Researcher: The target is the class A beta-lactamase catalytic domain-containing protein from Mycobacteriaceae: MRRPLRLFTSGAAVSLLAACTATGYSAQPVSPGPRLTVTAPLGTMAPLPEIPPDEPAPAFAGLADRERQATTQAAAAGADITAAVLDRNTGQLVTNGNTMPIAIASVVKLFIADDLLLQAAQGRATLTPEDHKMLNVMLRSSDDSAAEVFWNRSGGSAIVDRIVQRYGLKSTRRPGNGRWFNTISTAPDLVRYYDMLLSGAGGLPRKQVDLMLSYLSASTPTAPDGMVPGGVYNQRFGIPEGLFAEPVAVKQGWMCCIGSDWMHLSTGVIGPDRRYIMVIGSMQAAGDDAARRTITDAVRTMFPDGRI

The starting design is a 73-residue minibinder: KKKKRLEIELEMFLKFLEKFLERLLKILDKIQNGGNDSDSDSDFEKDMREFITFFMYFMNFLENFIEELEEER

Modelled complex:
């Protein structure tokens, strides 16, 4: 029987865990958070959930070493990477120690969708069929026009403030110039966001969480390229390309340029049971093909068999 | 260091400018030669959305470029 209180501790424990972990394997989780714990003495009819004991995933064996290798290899290619991988069952978090704040580009569309879906779930907005079509293309193919519509409709940067408050994001900030793609966050904050999204601790009801994940699972290989009218951008870099043997639900972001660097950010949920969260970002003064290759190679170094 | 960074940013700026001009010419052509049929209106709306999206990124790039020039003074 797994620990009965795993879910109840996720909020506070995740915050402390993000601050404490680069230990990889050696972390011995005290039994995980909430389970459906029903200890009614009389008339007990529902069995407790039968969740097996949390064992470190085989791919987490040596992951910290491979993550350091990926970081070193990326640096040799001129890229500064930030990476975090969470096993939600064990609470084990492996990072490369880089918590650089970055403009997250289209990854902010997670926040825009979440905030909008909560408004609707609370009866503060009504989503039309067209709104649902826009949510679909915003999350699946990273449509910028839909993002702009929803950003302006829901109060712009105030969206980020509400998400920061709901999820307790300590290093996520509104965009300095009010443009959604300049929203600042970090790999630890995005891992926390995904973890709380999946558990419901951020306040979004299960139906809306599942809707978001359904779109992210259907992420398209290309997206309209806002910087090239009529063009497309390959958005499979990083997680979907490197973890090619896993079902993934991803939101990608890219921007040229922040200073002289291409920024690429690959984020998502990995596995058929949504067990793993990964966030990996890269800043590199290179062409777009080379920069996409660098972040994919980092994922492949961390997971050489294309699976966790 | 400064010279290499400026060269990269100027290349990106010129790229944006080229795409901006291409899109502007396409929109001007539609205005000058566009009919009132429904297919033409749908294409025009798509072209306008793509133009506005590109302009949004172009203005952001320009603002960052100006800020970097001011910091180097």
């Amino acid at each position: 029987m797994r620990r009965p209180l795993r879910l109840f501790t996720s909020g506070a424990a995740v915050s402390l865990l993000a601050a404490c972990t680069a230990t990889g394997y050696s972390a011995q989780p005290v039994s995980p958070g909430p389970r459906l714990t029903v200890t009614a003495p009389l008339g007990t009819m529902a069995p407790l959930p039968e969740i097996p004991p949390d064992e470190p995933a085989p791919a987490f064996a040596g992951l910290a070493d491979r993550e350091r290798q990926a970081t070193t290899q990326a640096a040799a290619a001129g890229a500064d990477i930030t990476a975090a991988v969470l096993d939600r069952n064990t609470g084990q978090l492996v990072t490369n120690g880089n918590t650089m704040p970055i403009a997250i580009a289209s990854v902010v569309k997670l926040f825009i969708a979440d905030d909008l879906l909560l408004q609707a779930a609370q009866g503060r907005a009504t989503l039309t069929p067209e709104d649902h079509k826009m949510l679909n293309v915003m999350l699946r193919s990273s449509d910028d026009s839909a993002a702009e519509v929803f950003w302006n409709r829901s109060g712009g940067s105030a969206i980020v403030d509400r998400i920061v408050q709901r999820y307790g994001l300590k290093s996520t900030r509104r965009p300095g110039n009010g443009r959604w793609f300049n929203t600042i966050s970090t790999a630890p904050d995005l891992v926390r966001y995904y973890d709380m999204l999946l558990s419901g601790a951020g306040g979004l009801p299960r139906k809306q969480v599942d809707l978001m994940l359904s779109y992210l699972s259907a992420s398209t290989p290309t997206a309209p390229d806002g910087m090239v009218p009529g063009g497309v951008y390959n958005q499979r870099f990083g997680i979907p390309e490197g973890l090619f043997a896993e079902p993934v639900a991803v939101k990608q972001g890219w921007m040229c340029c922040i200073g002289s660097d291409w920024m690429h950010l690959s984020t998502g949920v990995i596995g058929p049971d949504r067990r793993y969260i990964m966030v990996i970002g890269s800043m590199q003064a290179a062409g777009d093909d080379a920069a996409r290759r660098t972040i994919t190679d980092a994922v492949r170094t961390m997971f050489p068999d294309g699976r966790i | 260091k400064k010279k290499k960074r400026l060269e990269i940013e100027l290349e990106m700026f010129l790229k944006f400018l080229e795409k901006f001009l291409e899109r502007l010419l396409k929109i001007l052509d539609k205005i000058q030669n566009g009919g009132n049929d429904s297919d033409s209106d749908s294409d025009f709306e798509k072209d306008m959305r793509e133009f506005i999206t590109f302009f949004m990124y172009f203005m952001n790039f320009l603002e960052n470029f100006i800020e970097e020039l001011e910091e180097e003074r």

Where does it sit?

Modeller: Its first helix lies against target M227, P229, C256 and S260. Its second covers target D144, the loop from N177 to N182, and G226 to P229. Every structure and outcome here is computed, and none has been confirmed by experiment.

Researcher: The first step is M56→F + M59→S. Binder M56 rests on target W180 and F181, while M59 grazes target R179. Does the variant lose predicted affinity?

Modeller: Yes, a great deal, and no reliable pose emerges. A rigid ring may fit poorly where flexible methionine lay, but the serine could equally be responsible.

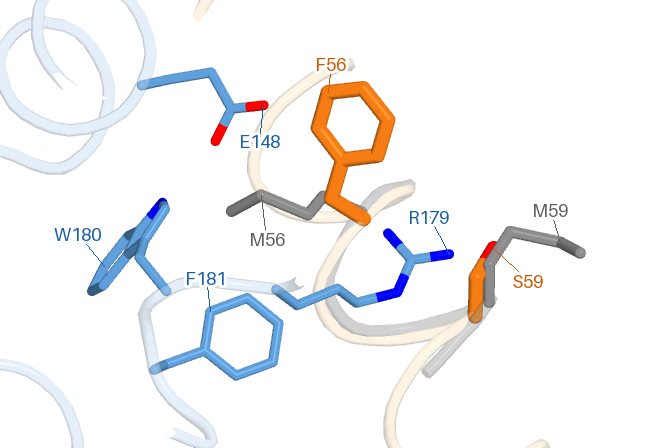
M56→F + M59→S near target R179, W180 and F181, with old side chains gray, new ones orange and target residues blue. Only one of the repeated predictions is pictured each time, with dashes for its possible hydrogen bonds; the text follows the consensus of the predictions, so the two can differ.

Researcher: Next is R23→Q + E68→W. R23 leans on target P229, and E68 brushes target G259. Would you keep it or drop it?

Modeller: Keep it; predicted binding improves, making this the current lead. Q23 still meets P229, and W68 finds no lasting partner, so the contacts don't explain the gain.

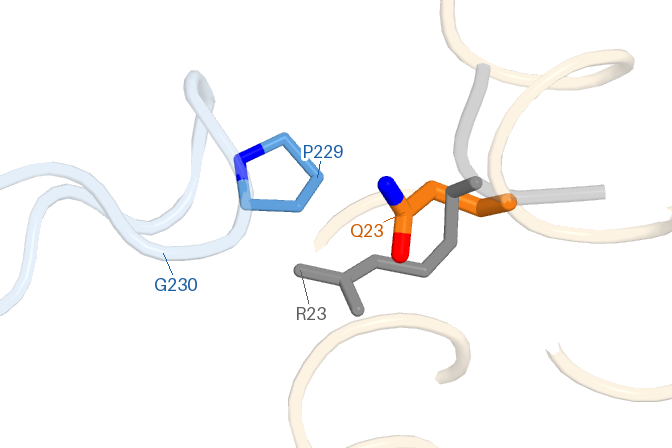
R23→Q beside target P229 and G230.

Researcher: In Y57→F + E63→F, Y57 hydrogen-bonds to target D144 and lies against F181, G226 and M227. E63 has a salt bridge to target R179 and a hydrogen bond to N177. Does this raise, lower or preserve predicted binding?

Modeller: It lowers it. The pose shifts, and F57 keeps the packing, adding target W180, but has no hydroxyl to offer D144. F63 makes no consistent contact. Either polar loss could account for the decline.

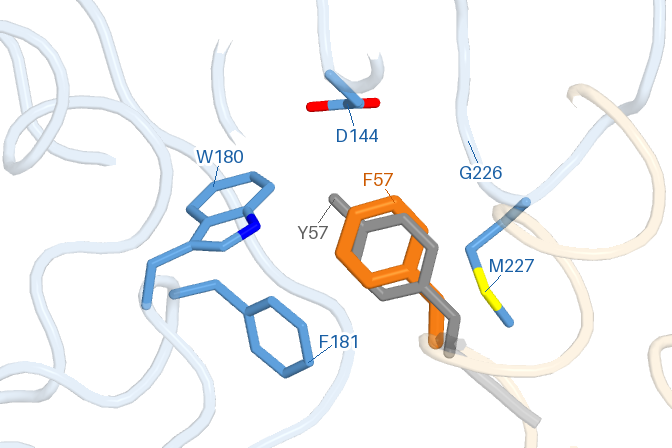
Y57→F among target D144, W180, F181, G226 and M227.

Researcher: What about F16→V + E63→Q? F16 sits on target M227, and E63 holds target R179 and N177. Is this predicted to be a poorer binder than the current lead?

Modeller: Yes, poorer. In a shifted pose, V16 touches target C256 and C257 instead of M227. Q63 keeps the bond to N177 but, being neutral, forfeits the salt bridge. The smaller side chain and the missing charge may both matter.

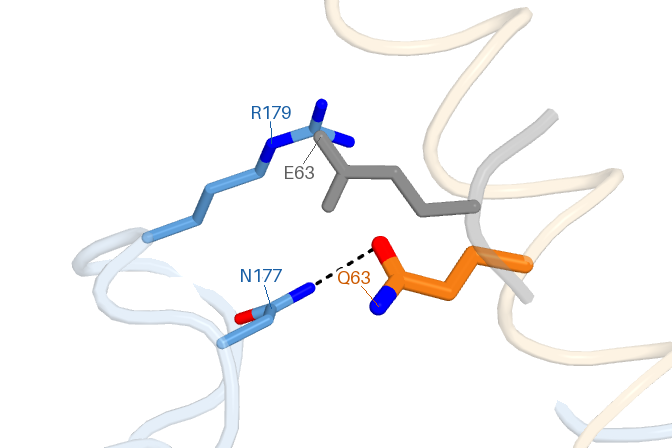
E63→Q beside target N177 and R179.

Researcher: N60→A + E63→Y changes that same E63 along with N60, which hydrogen-bonds to target N177 and N182 and lies against R179 and F181. Is affinity expected to fall?

Modeller: Yes, sharply, and the binder can't be placed with confidence. Alanine lacks the amide and tyrosine the charge, so the pair probably dismantles the polar grip on this loop.

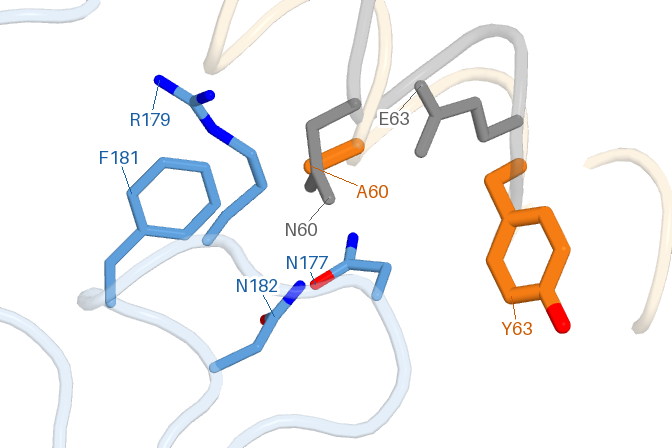
N60→A + E63→Y by target N177, R179, F181 and N182.

Researcher: Y57→F + N60→H alters the residue bonded to target D144 and the one bonded to target N177 and N182. Keep or drop?

Modeller: Drop it; predicted binding suffers badly, with no dependable pose. Phenylalanine can't donate to D144, and histidine may be too bulky to reproduce asparagine's bonds.

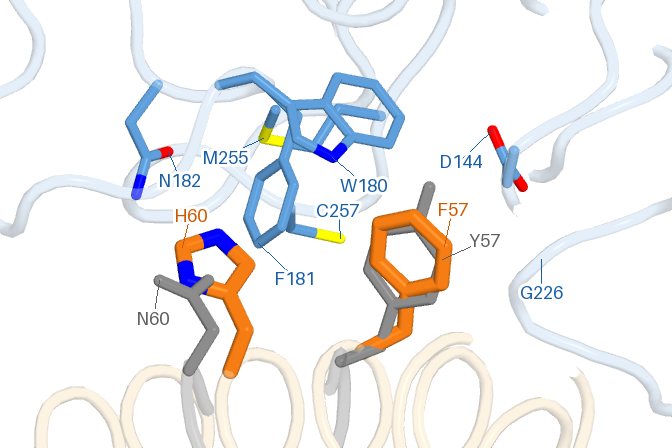
Y57→F + N60→H near target D144, F181 and N182.

Researcher: Take I8→M + M56→R. I8 only skims target S260, and M56 rests on target F181. Which way does predicted binding move?

Modeller: Down. M8 still skims S260, while R56 keeps F181 and gains a salt bridge to target E148. The contacts don't account for the loss, though a charge may be costly beside that aromatic surface. An extra salt bridge guarantees nothing.

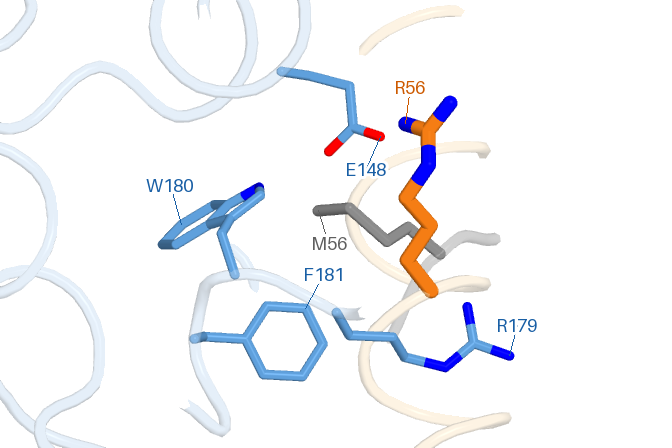
M56→R near target E148, W180 and F181.

Researcher: Then Y57→E + N60→Q. Y57 spans target D144, F181, G226 and M227, and N60 bonds to target N177 and N182. Is the modelled variant weaker than the current lead?

Modeller: Yes, far weaker, and no convincing complex forms. Glutamate would replace a ring with a negative charge beside acidic D144. Glutamine keeps the amide, but its extra length could misplace it.

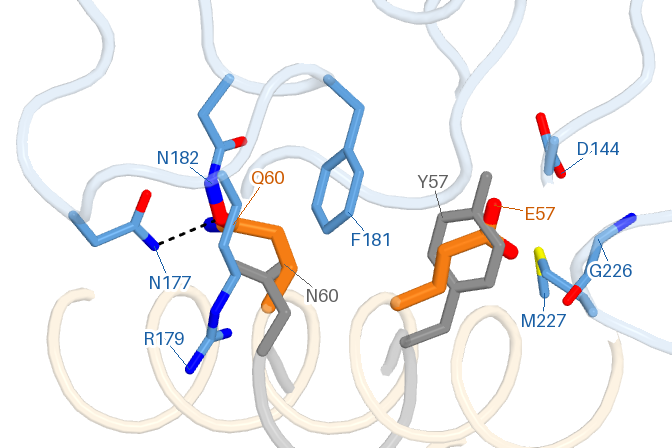
Y57→E + N60→Q near target D144, N177, F181 and N182.

Researcher: With R49→H + E63→G, R49 just reaches target S145, and E63 pairs with target R179 and N177. Does the variant lose predicted affinity?

Modeller: Yes, heavily, leaving no trustworthy pose. Glycine removes the carboxylate and tends to loosen a helix, which is a plausible cause, though H49's share is unknown.

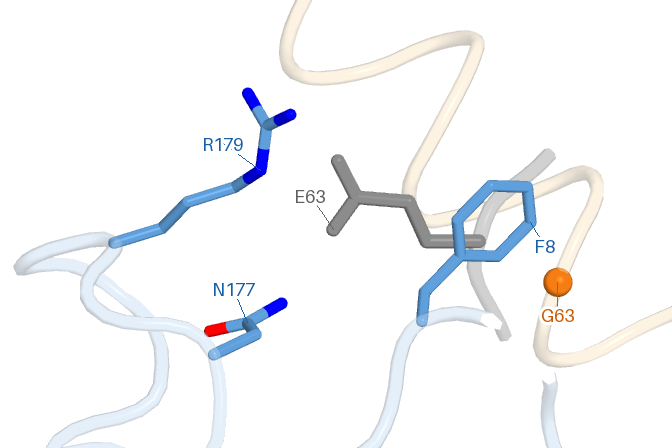
E63→G near target N177 and R179.

Researcher: In Q23→E + M59→Y, Q23 touches target P229 and M59 grazes target R179. Would you keep this one?

Modeller: Drop it; predicted binding is much worse, and the placement is uncertain. Such modest contacts don't explain so large a fall. Both variants that replace M59 fare badly, but each carries a second mutation.

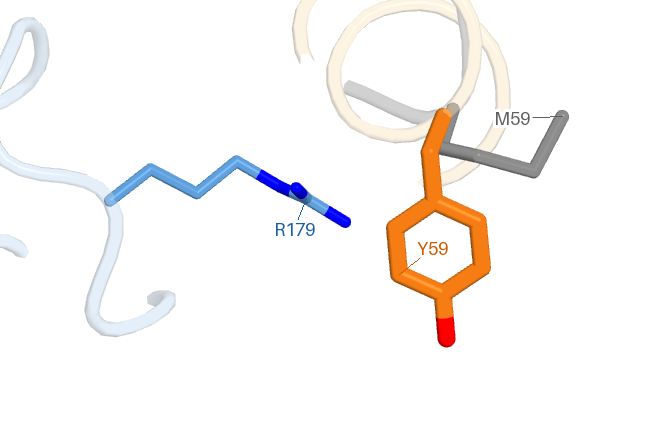
M59→Y near target R179, with the variant laid onto the earlier design's pose.

Researcher: Consider M12→L + Y57→D. M12 lightly touches target M227, while Y57 bonds to target D144 and covers F181, G226 and M227. Is predicted binding raised, lowered or preserved?

Modeller: Greatly lowered, with no settled pose. Like glutamate, aspartate would face D144 with the same charge and give up the ring's packing. That seems a likelier cause than the conservative leucine.

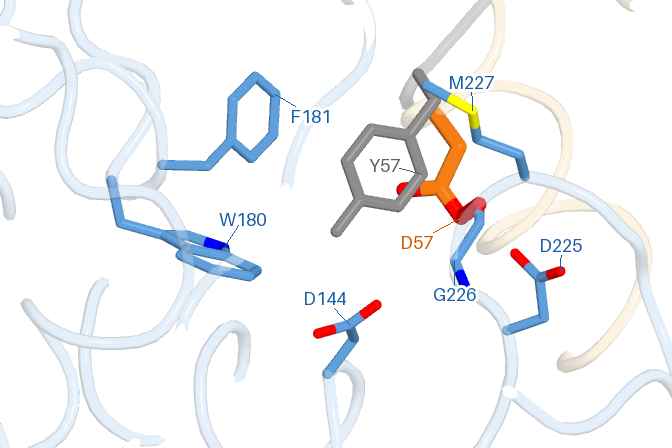
Y57→D among target D144, F181, G226 and M227.

Researcher: Now R49→I + F54→H. R49 has little more than a brush with target S145, and F54 lies on target M227 and P229. Is this a poorer binder in the prediction?

Modeller: No, a better one, and it becomes the current lead. I49 nestles against target S145, E148 and V149. H54 retains the packing and adds hydrogen bonds to the backbone of target G226 and M227, which phenylalanine's ring cannot make. Either could help. The pose also shifts: binder K4 and R5 engage target A286, C257 and G259, while E63 lets go of target N177.

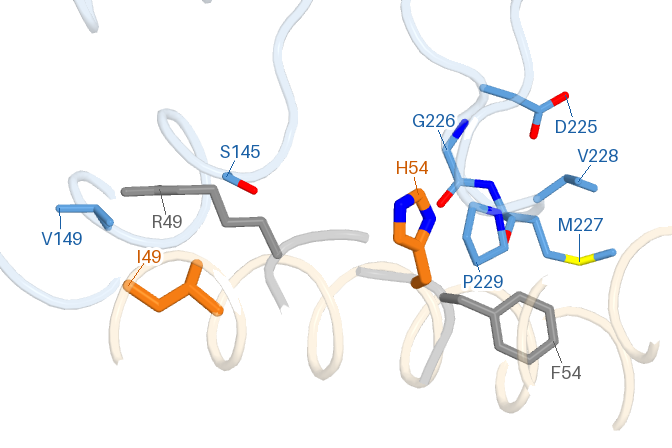
R49→I + F54→H by target S145, V149, G226, M227 and P229.

Researcher: For K19→A + F20→I, K19 lies along target V228 and P229, and F20 is at the fringe of P229. Does predicted affinity drop?

Modeller: Yes, steeply. A19 reaches only P229, and I20 has no stable target contact. Binder K4 and R5 slip off target A286 and C257, and I49 off V149. The larger side chains may help seat the whole binder.

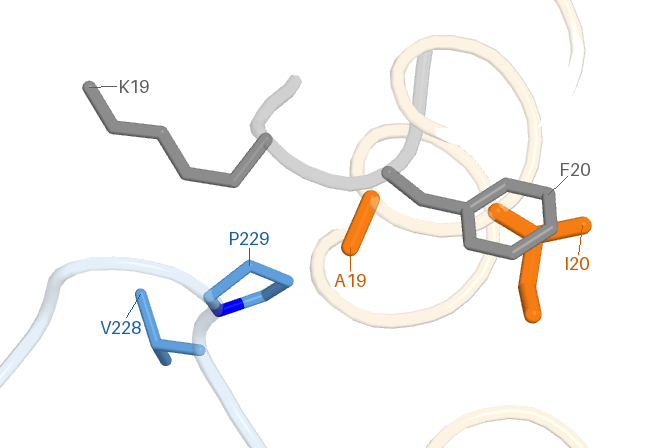
K19→A + F20→I beside target V228 and P229.

Researcher: K1→A + E63→D changes K1, which grazes target A285, and E63, which forms the salt bridge with target R179. Keep it or drop it?

Modeller: Drop it; predicted binding suffers. A1 still grazes A285 and D63 keeps the salt bridge, but binder M56 loses its packing on R179 and N60 its hydrogen bond to it. The shorter acid may hold that arginine in a less useful position.

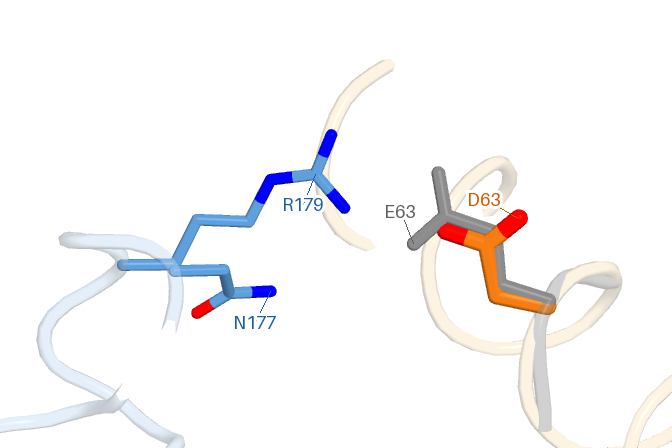
E63→D beside target N177 and R179.

Researcher: In T53→V + Y57→H, T53 rests on target D144, and Y57 bonds to D144 while packing against W180, F181, G226 and M227. What happens to predicted binding?

Modeller: It rises, so this becomes the current lead. V53 touches target E148 as well as D144. H57 keeps the hydrogen bond to D144 and stays against F181, G226 and M227, though not W180. Histidine offers both a ring and a donor, a combination that phenylalanine and the acids lack. That may explain why it fits, but the gain could come from either mutation.

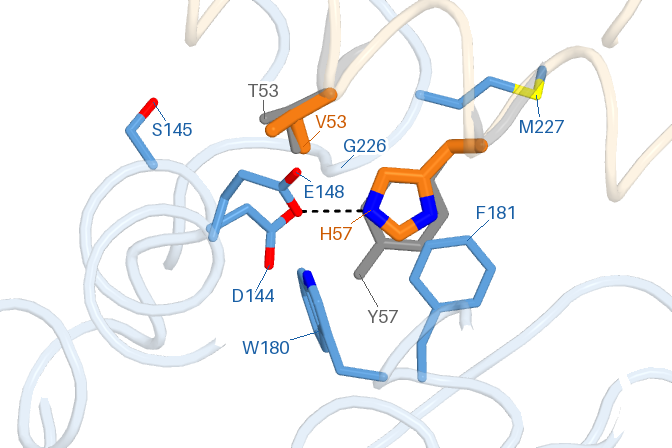
T53→V + Y57→H among target D144, E148, F181, G226 and M227.

Researcher: Which design is best overall?

Modeller: The one carrying R23→Q + E68→W + R49→I + F54→H + T53→V + Y57→H. It is predicted to bind far better than the start, with a confidently modelled interface: KKKKRLEIELEMFLKFLEKFLEQLLKILDKIQNGGNDSDSDSDFEKDMIEFIVHFMHFMNFLENFIEWLEEER

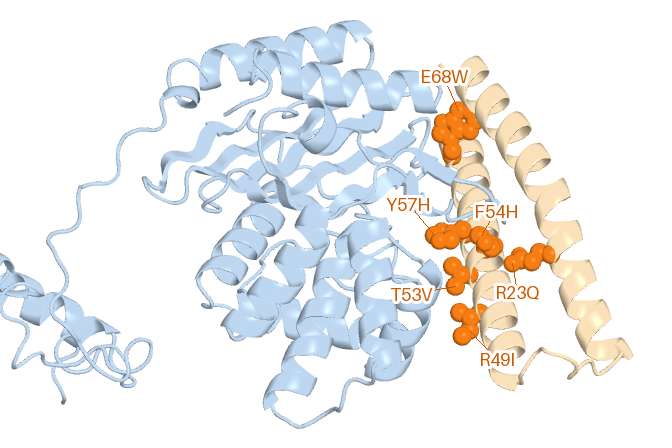
The whole final complex, with the target pale blue, the binder pale orange and side chains that differ from the start as orange spheres.

Researcher: What does this target want from a binder?

Modeller: Mutations came in pairs, so individual preferences are inferred. On the binder's second helix, the predictions favor a hydrogen-bonding ring at 57, histidine or tyrosine, facing target D144. They favor histidine at 54 for the backbone of target G226 and M227, and branched nonpolar residues at 49 and 53 near target E148. Against the target's R179 to N182 loop, they favor methionine at 56, asparagine at 60 and glutamate at 63. On the first helix, they favor keeping F16 and K19 over target M227 to P229.

They argue against an acid or phenylalanine at 57, and against shrinking 16 or the pair at 19 and 20. Every variant replacing binder M56, M59, N60 or E63 is predicted to bind worse, even with close substitutes, which suggests that reach and shape matter along that loop as well as charge.